User: The target is a DUF2750 domain-containing protein from Bacteroidota, possibly just one domain of it. How does this 64-residue minibinder sit on it?

Target: MIPTFTVPESLHYIVEHHKAFIEKVCAAELVYTLKNEEGYVSSACNLMEDDEGVPYDKMCFWSDKALAESCMVAEWQDCRVDMIPLSTFIESWCIGMSSEGLIAGTEASAEGIGFEIDPLELILELAAQLEHTGKSIQLEKFKDINELVQQIKDILS

Starting design: MSRRTVYDFENFDFDEYPDLRDLIDEALERHPDRFSAPSMRDVYDMAQNGDPERGLELFERYLR

Reply: The binder's first strand pairs with the target strand around Y40 and S42. Binder F9, F12 and F14 cover a patch including target W93, I95 and F142, and the first helix lies against target S99 and I155. A loop crosses target Y56, and the remaining helices reach target V7, L11 and F115. All structures and outcomes here are model predictions, so experiments could show something different. Each step mutates the best binder so far, called the reference.

User: Do I24W and H31N leave the binder's affinity intact?

Reply: No, predicted affinity drops. W24 keeps target L120 and I155 but trades S98 for L156, while N31 only grazes target Y56 and G101, where histidine rested. Either mutation could be responsible.

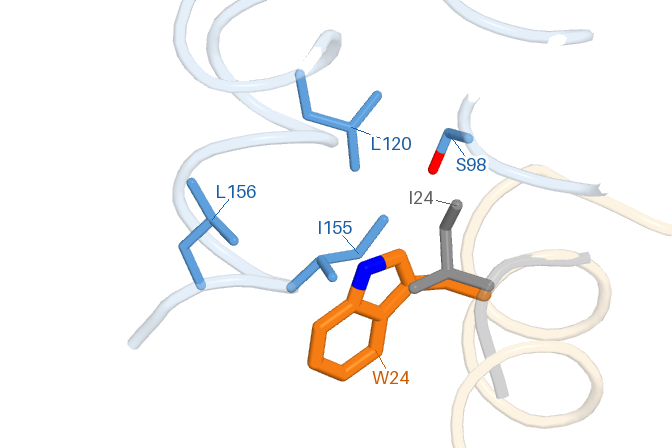
I24W beside target S98, L120, I155 and L156, with the old side chain gray, the new one orange and target residues blue. The close-ups each come from a single predicted structure, whose polar contacts are dashed; only those that persist from model to model count as bonds in the text.

User: Before I order E10L with D13I, do they hurt binding?

Reply: Yes, predicted binding suffers badly, and the model cannot place the binder reliably. E10 hydrogen-bonds to target Y40 in the reference, while D13 skims target K141. Making both loop residues greasy may upset the loop carrying binder F9 and F12.

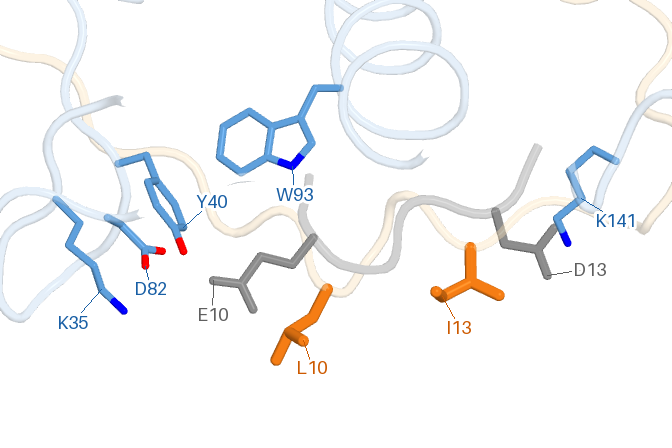
E10L and D13I, laid onto the earlier pose, near target Y40, D82 and K141.

User: Would you expect I24Q, M40F and Y44F to help the binder engage?

Reply: No, they should hinder it. Q24 hydrogen-bonds to target S98 but gives up L120. F40 adds target I14, L47 and E116, and F44 adds H12, yet binder L23, H31 and R34 lose contacts. Broader coverage in one place may cost fit elsewhere.

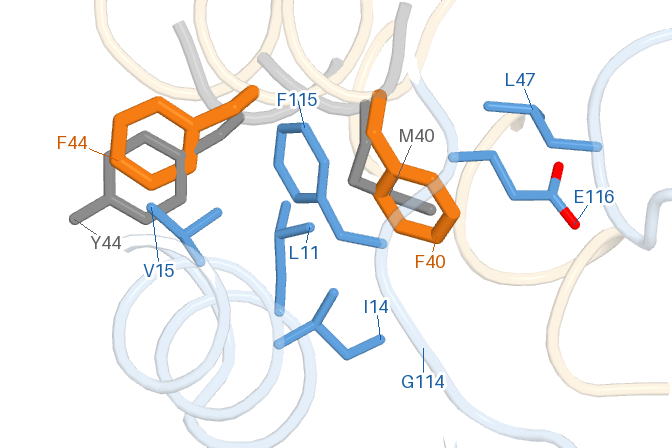
M40F and Y44F among target L11, I14, V15, L47 and F115.

User: Is the L20T variant stronger or weaker than the reference?

Reply: Much weaker in the prediction, with no dependable placement. L20 lies against target I95 and I155. Threonine is shorter and more polar, so it probably fails to seal this hydrophobic patch, and it may also weaken the binder's helix.

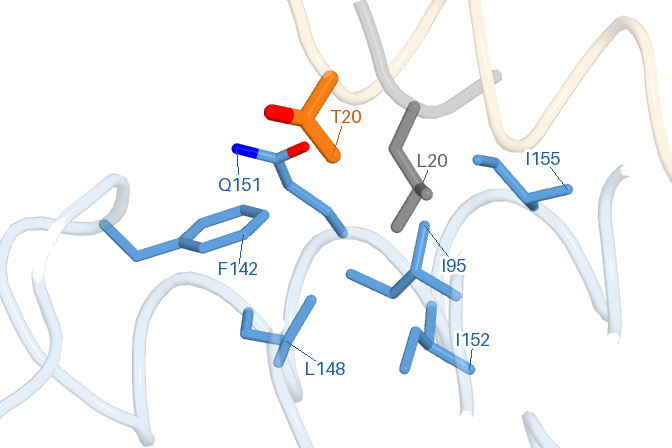
L20T near target I95, F142 and I155.

User: Does affinity survive D15Y?

Reply: Not fully, as computed affinity falls. Tyrosine still touches target K141 but cannot form the aspartate's salt bridge, which suggests the charge matters. The binder's strand contacts also shift.

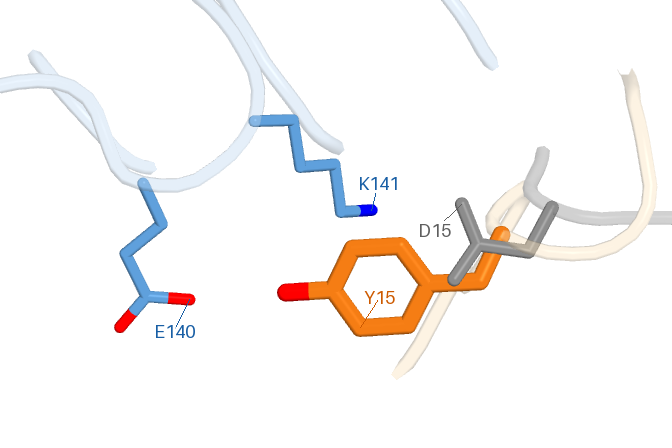
D15Y beside target E140 and K141.

User: Would ordering R34F with A47I cost me any binding?

Reply: No, the pair is predicted to help, and it becomes the reference. F34 gives up a salt bridge to target D118 and a hydrogen bond to the L102 backbone, but its ring lies against both residues, plus Y56, G101, I103 and P119. I47 meets target V7, which alanine hardly reaches. Better nonpolar packing is a plausible reason, though the credit cannot be divided.

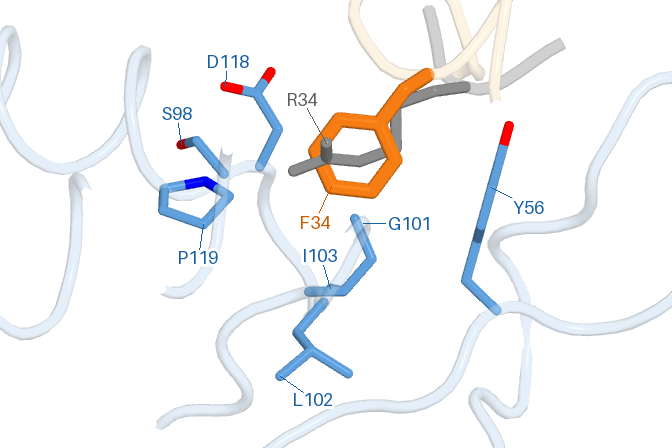
R34F among target Y56, L102, I103, D118 and P119.

User: Should R4Q improve engagement?

Reply: No, modelled engagement seems unaffected, so the reference stays. Arginine's hydrogen bond to the target E75 backbone gives way to one with the S42 backbone, plus contact with V41, apparently an even trade.

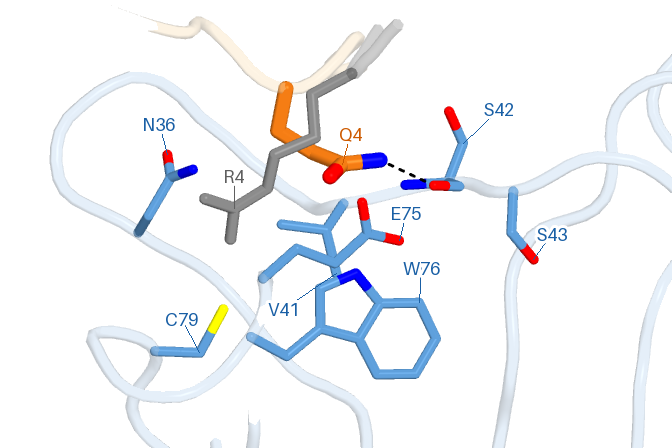
R4Q near target V41, S42 and E75.

User: Does R21L make a stronger or weaker binder?

Reply: Neither, it is predicted to be about on par and is not kept. Leucine retains target I155 and loses the hydrogen bond to the D154 backbone, so that bond seems dispensable.

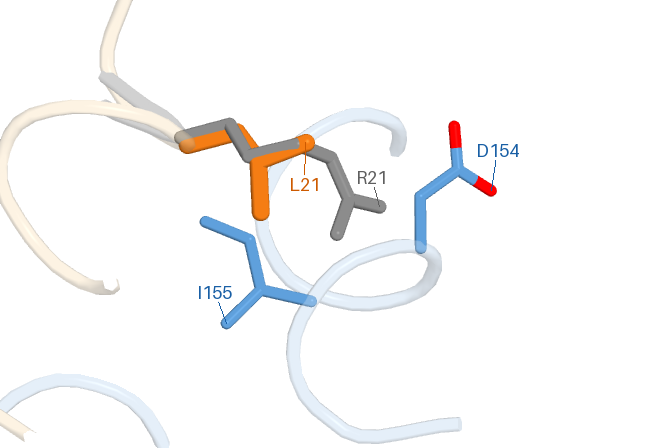
R21L beside target D154 and I155.

User: Is affinity preserved with A37M?

Reply: Yes, predicted affinity holds, without a gain worth keeping. Methionine reaches target M48 and Y56, which alanine only brushes, but binder F34 loses its backbone hydrogen bond to Y56. These may cancel.

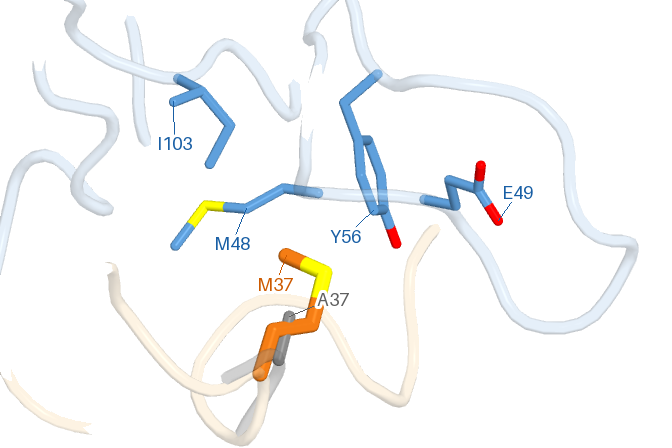
A37M near target M48, E49 and Y56.

User: Before Y7K goes on the order sheet, does it hurt binding?

Reply: No, it is essentially neutral in the model, and Y7 stays. Tyrosine pairs with the target Y40 backbone and touches S42, M59 and L102, whereas lysine makes no lasting contact. Neighboring binder residues pick up target S42 and M59, which may compensate.

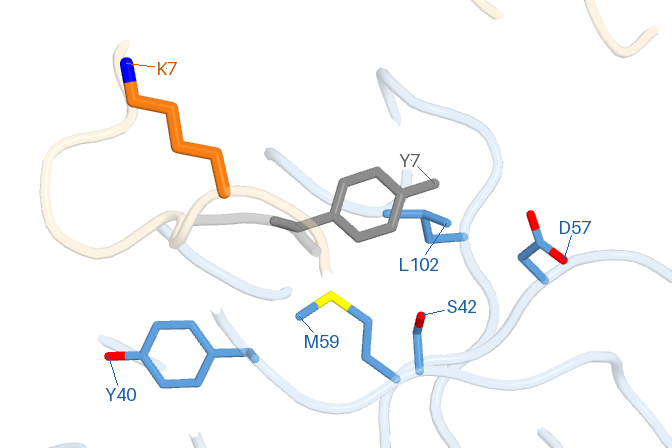
Y7K near target Y40, S42, M59 and L102.

User: Would you expect F12W to help engagement?

Reply: No, it should hinder it. Both rings cover target S92, I95 and G96, but the backbone hydrogen bond to target K141 disappears, along with some strand contacts. The larger ring may displace the loop.

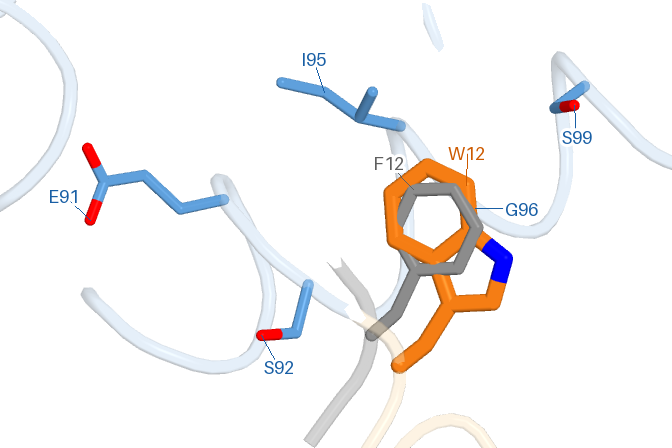
F12W against target S92, I95 and G96.

User: Is the variant with A37G and L56P stronger or weaker?

Reply: Weaker, by prediction. G37 loses alanine's faint contacts, and P56 abandons target F5 and P8. Proline probably also distorts the binder's third helix, though glycine's flexibility could contribute.

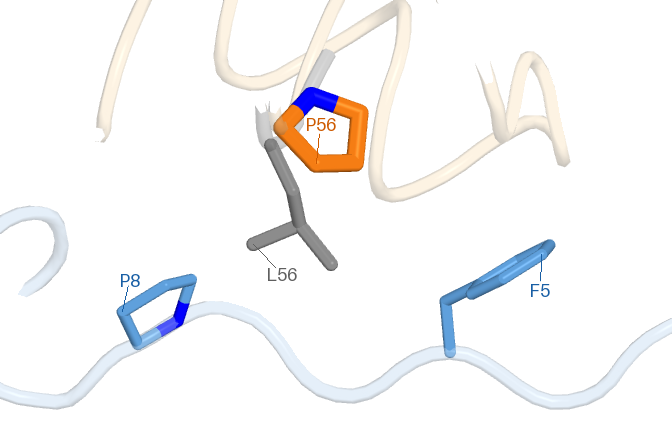
L56P near target F5 and P8.

User: Does V6R leave affinity intact?

Reply: Predicted affinity actually increases, making this the reference. Valine's contacts with target E38, G39 and Y40 give way to backbone pairing with Y40, and binder R4 pairs with target S42. The strand seems to settle differently, although backbone bonds alone do not explain why arginine helps.

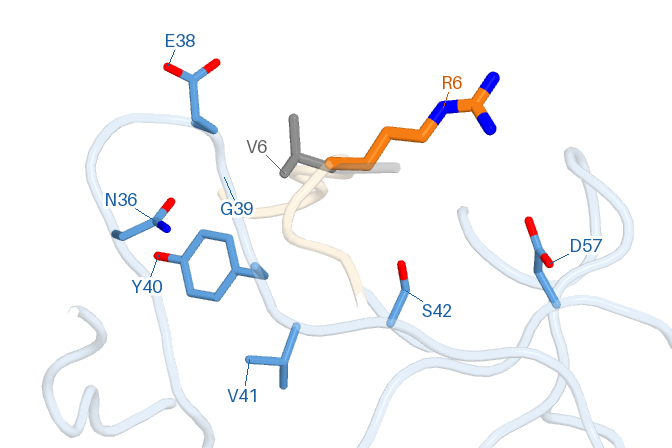
V6R along target E38, G39, Y40 and S42.

User: If I order E10M with R41E, does binding suffer?

Reply: Yes, severely in the prediction. R41E turns a salt bridge with target E125 into likely repulsion. M10 removes a negative charge near target D82 but finds no stable contact. The charge reversal is a natural suspect, yet both large losses involving E10 give it a hydrophobic replacement, so that may matter too.

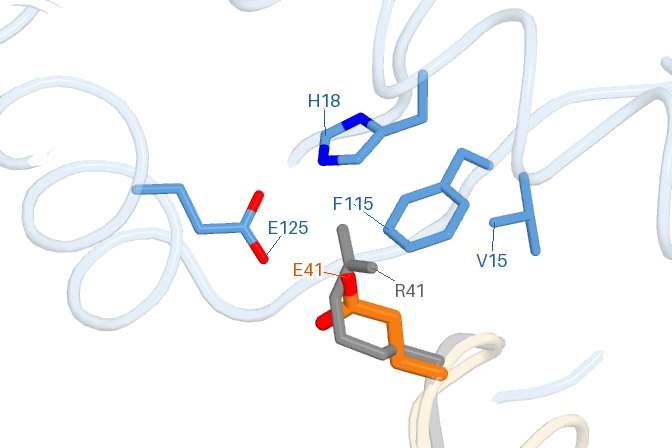
R41E beside target F115 and E125.

User: Should R6A, P38A and Y44M help the binder engage?

Reply: No, expected engagement worsens. A6 loses the pairing with target Y40, and M44 keeps target V7, L11 and V15 but loses the hydrogen bond to H12. Position 38 remains peripheral. Either lost bond could matter.

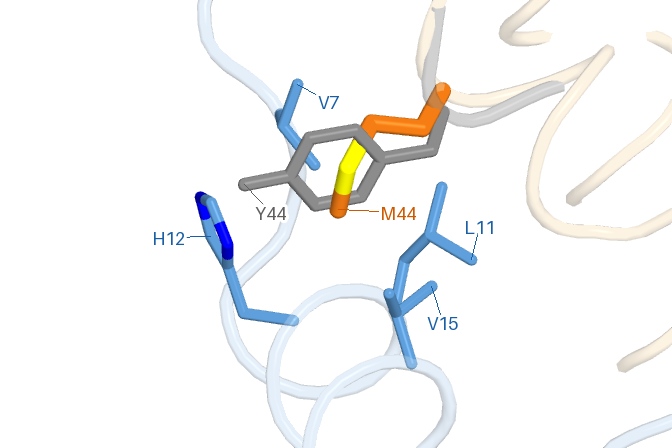
Y44M among target V7, L11, H12 and V15.

User: Is the variant with T5I and A27M stronger or weaker than the reference?

Reply: Neither, it is computed to be about level and is not adopted. I5 trades a hydrogen bond with target N36 for wider contact including E38 and C79. M27 adds target G101, while binder H31 loses it. Gains and losses appear balanced.

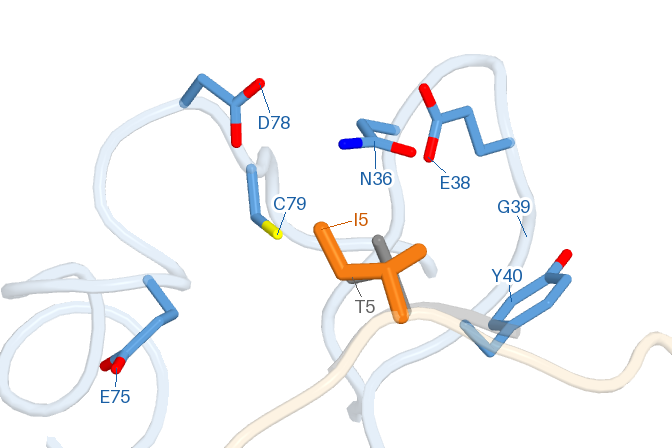
T5I near target N36, E38, Y40 and C79.

User: Do R3Y, F12E and I47E preserve affinity?

Reply: No, predicted affinity falls sharply. Y3 leaves target E75 and W76 for a backbone hydrogen bond to S42. E12 loses target S92, I95 and G96, and E47 loses V7. Placing charges at these largely nonpolar contacts is probably costly, though no mutation is isolated.

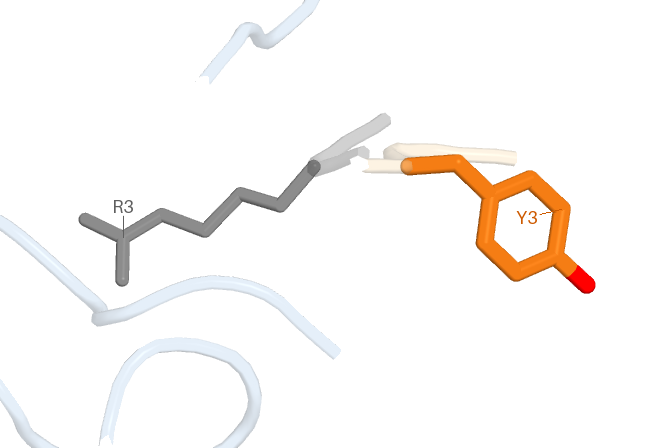
R3Y with the old binder laid onto the new pose, where no target residue is close enough to draw.

User: Before I order I24V, D33S and Y62H, do they hurt binding?

Reply: No, they are predicted to help, and this becomes the reference. S33 replaces a like-charge encounter with target D51 by a hydrogen bond. V24 keeps only target I155, while binder L23 gains target I95 and S98. H62 covers less than tyrosine, retaining target L47 and hydrogen-bonding to the N46 backbone. Relieved repulsion is a plausible contributor, but the three come together.

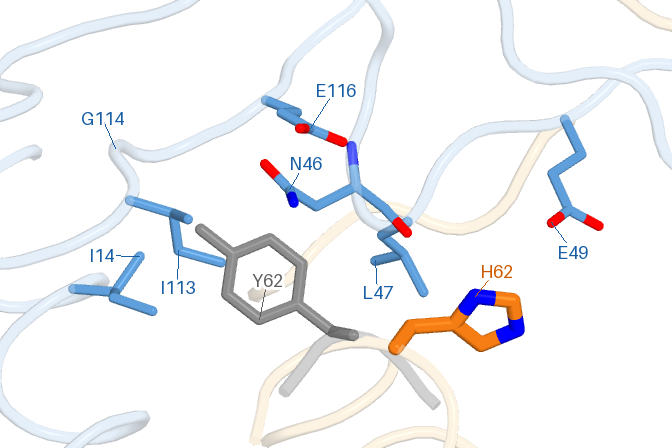
Y62H near target N46, L47, I113 and G114.

User: Which design comes out best overall?

Reply: That one, carrying V6R, I24V, D33S, R34F, A47I and Y62H. It is predicted to bind far better than the start, with a confidently modelled interface.

Final design: MSRRTRYDFENFDFDEYPDLRDLVDEALERHPSFFSAPSMRDVYDMIQNGDPERGLELFERHLR

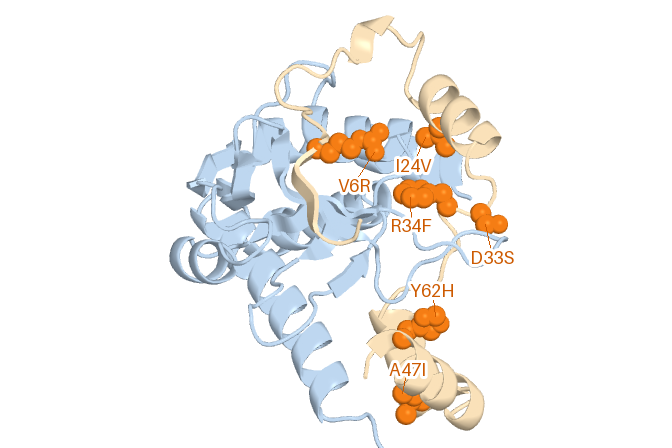
The final complex, with the target pale blue, the binder pale orange and side chains that differ from the start as orange spheres.

User: What does this target want from a binder?

Reply: The predictions favor a strand paired with target Y40 and S42, with arginine at binder position 6, followed by hydrophobic cover around target I95 and I155. Binder L20 has the clearest support, and phenylalanine suits position 12 better than tryptophan. F9 and F14 also sit centrally, though neither is varied.

Binder D15 facing target K141 and R41 facing target E125 appear worth keeping, as do Y44 and L56 against the target's N-terminal region. The favored combinations put an aromatic ring at 34, isoleucine at 47, valine at 24, histidine at 62 and a neutral hydrogen-bonding residue at 33. Positions 4, 7, 21 and 37 each tolerate a substitution.

The predictions argue against a small polar residue at 20 and, less certainly, against charges on nonpolar patches, acids facing acids, hydrophobic replacements for E10 and proline within the third helix. Extra contacts alone do not reliably improve predicted binding.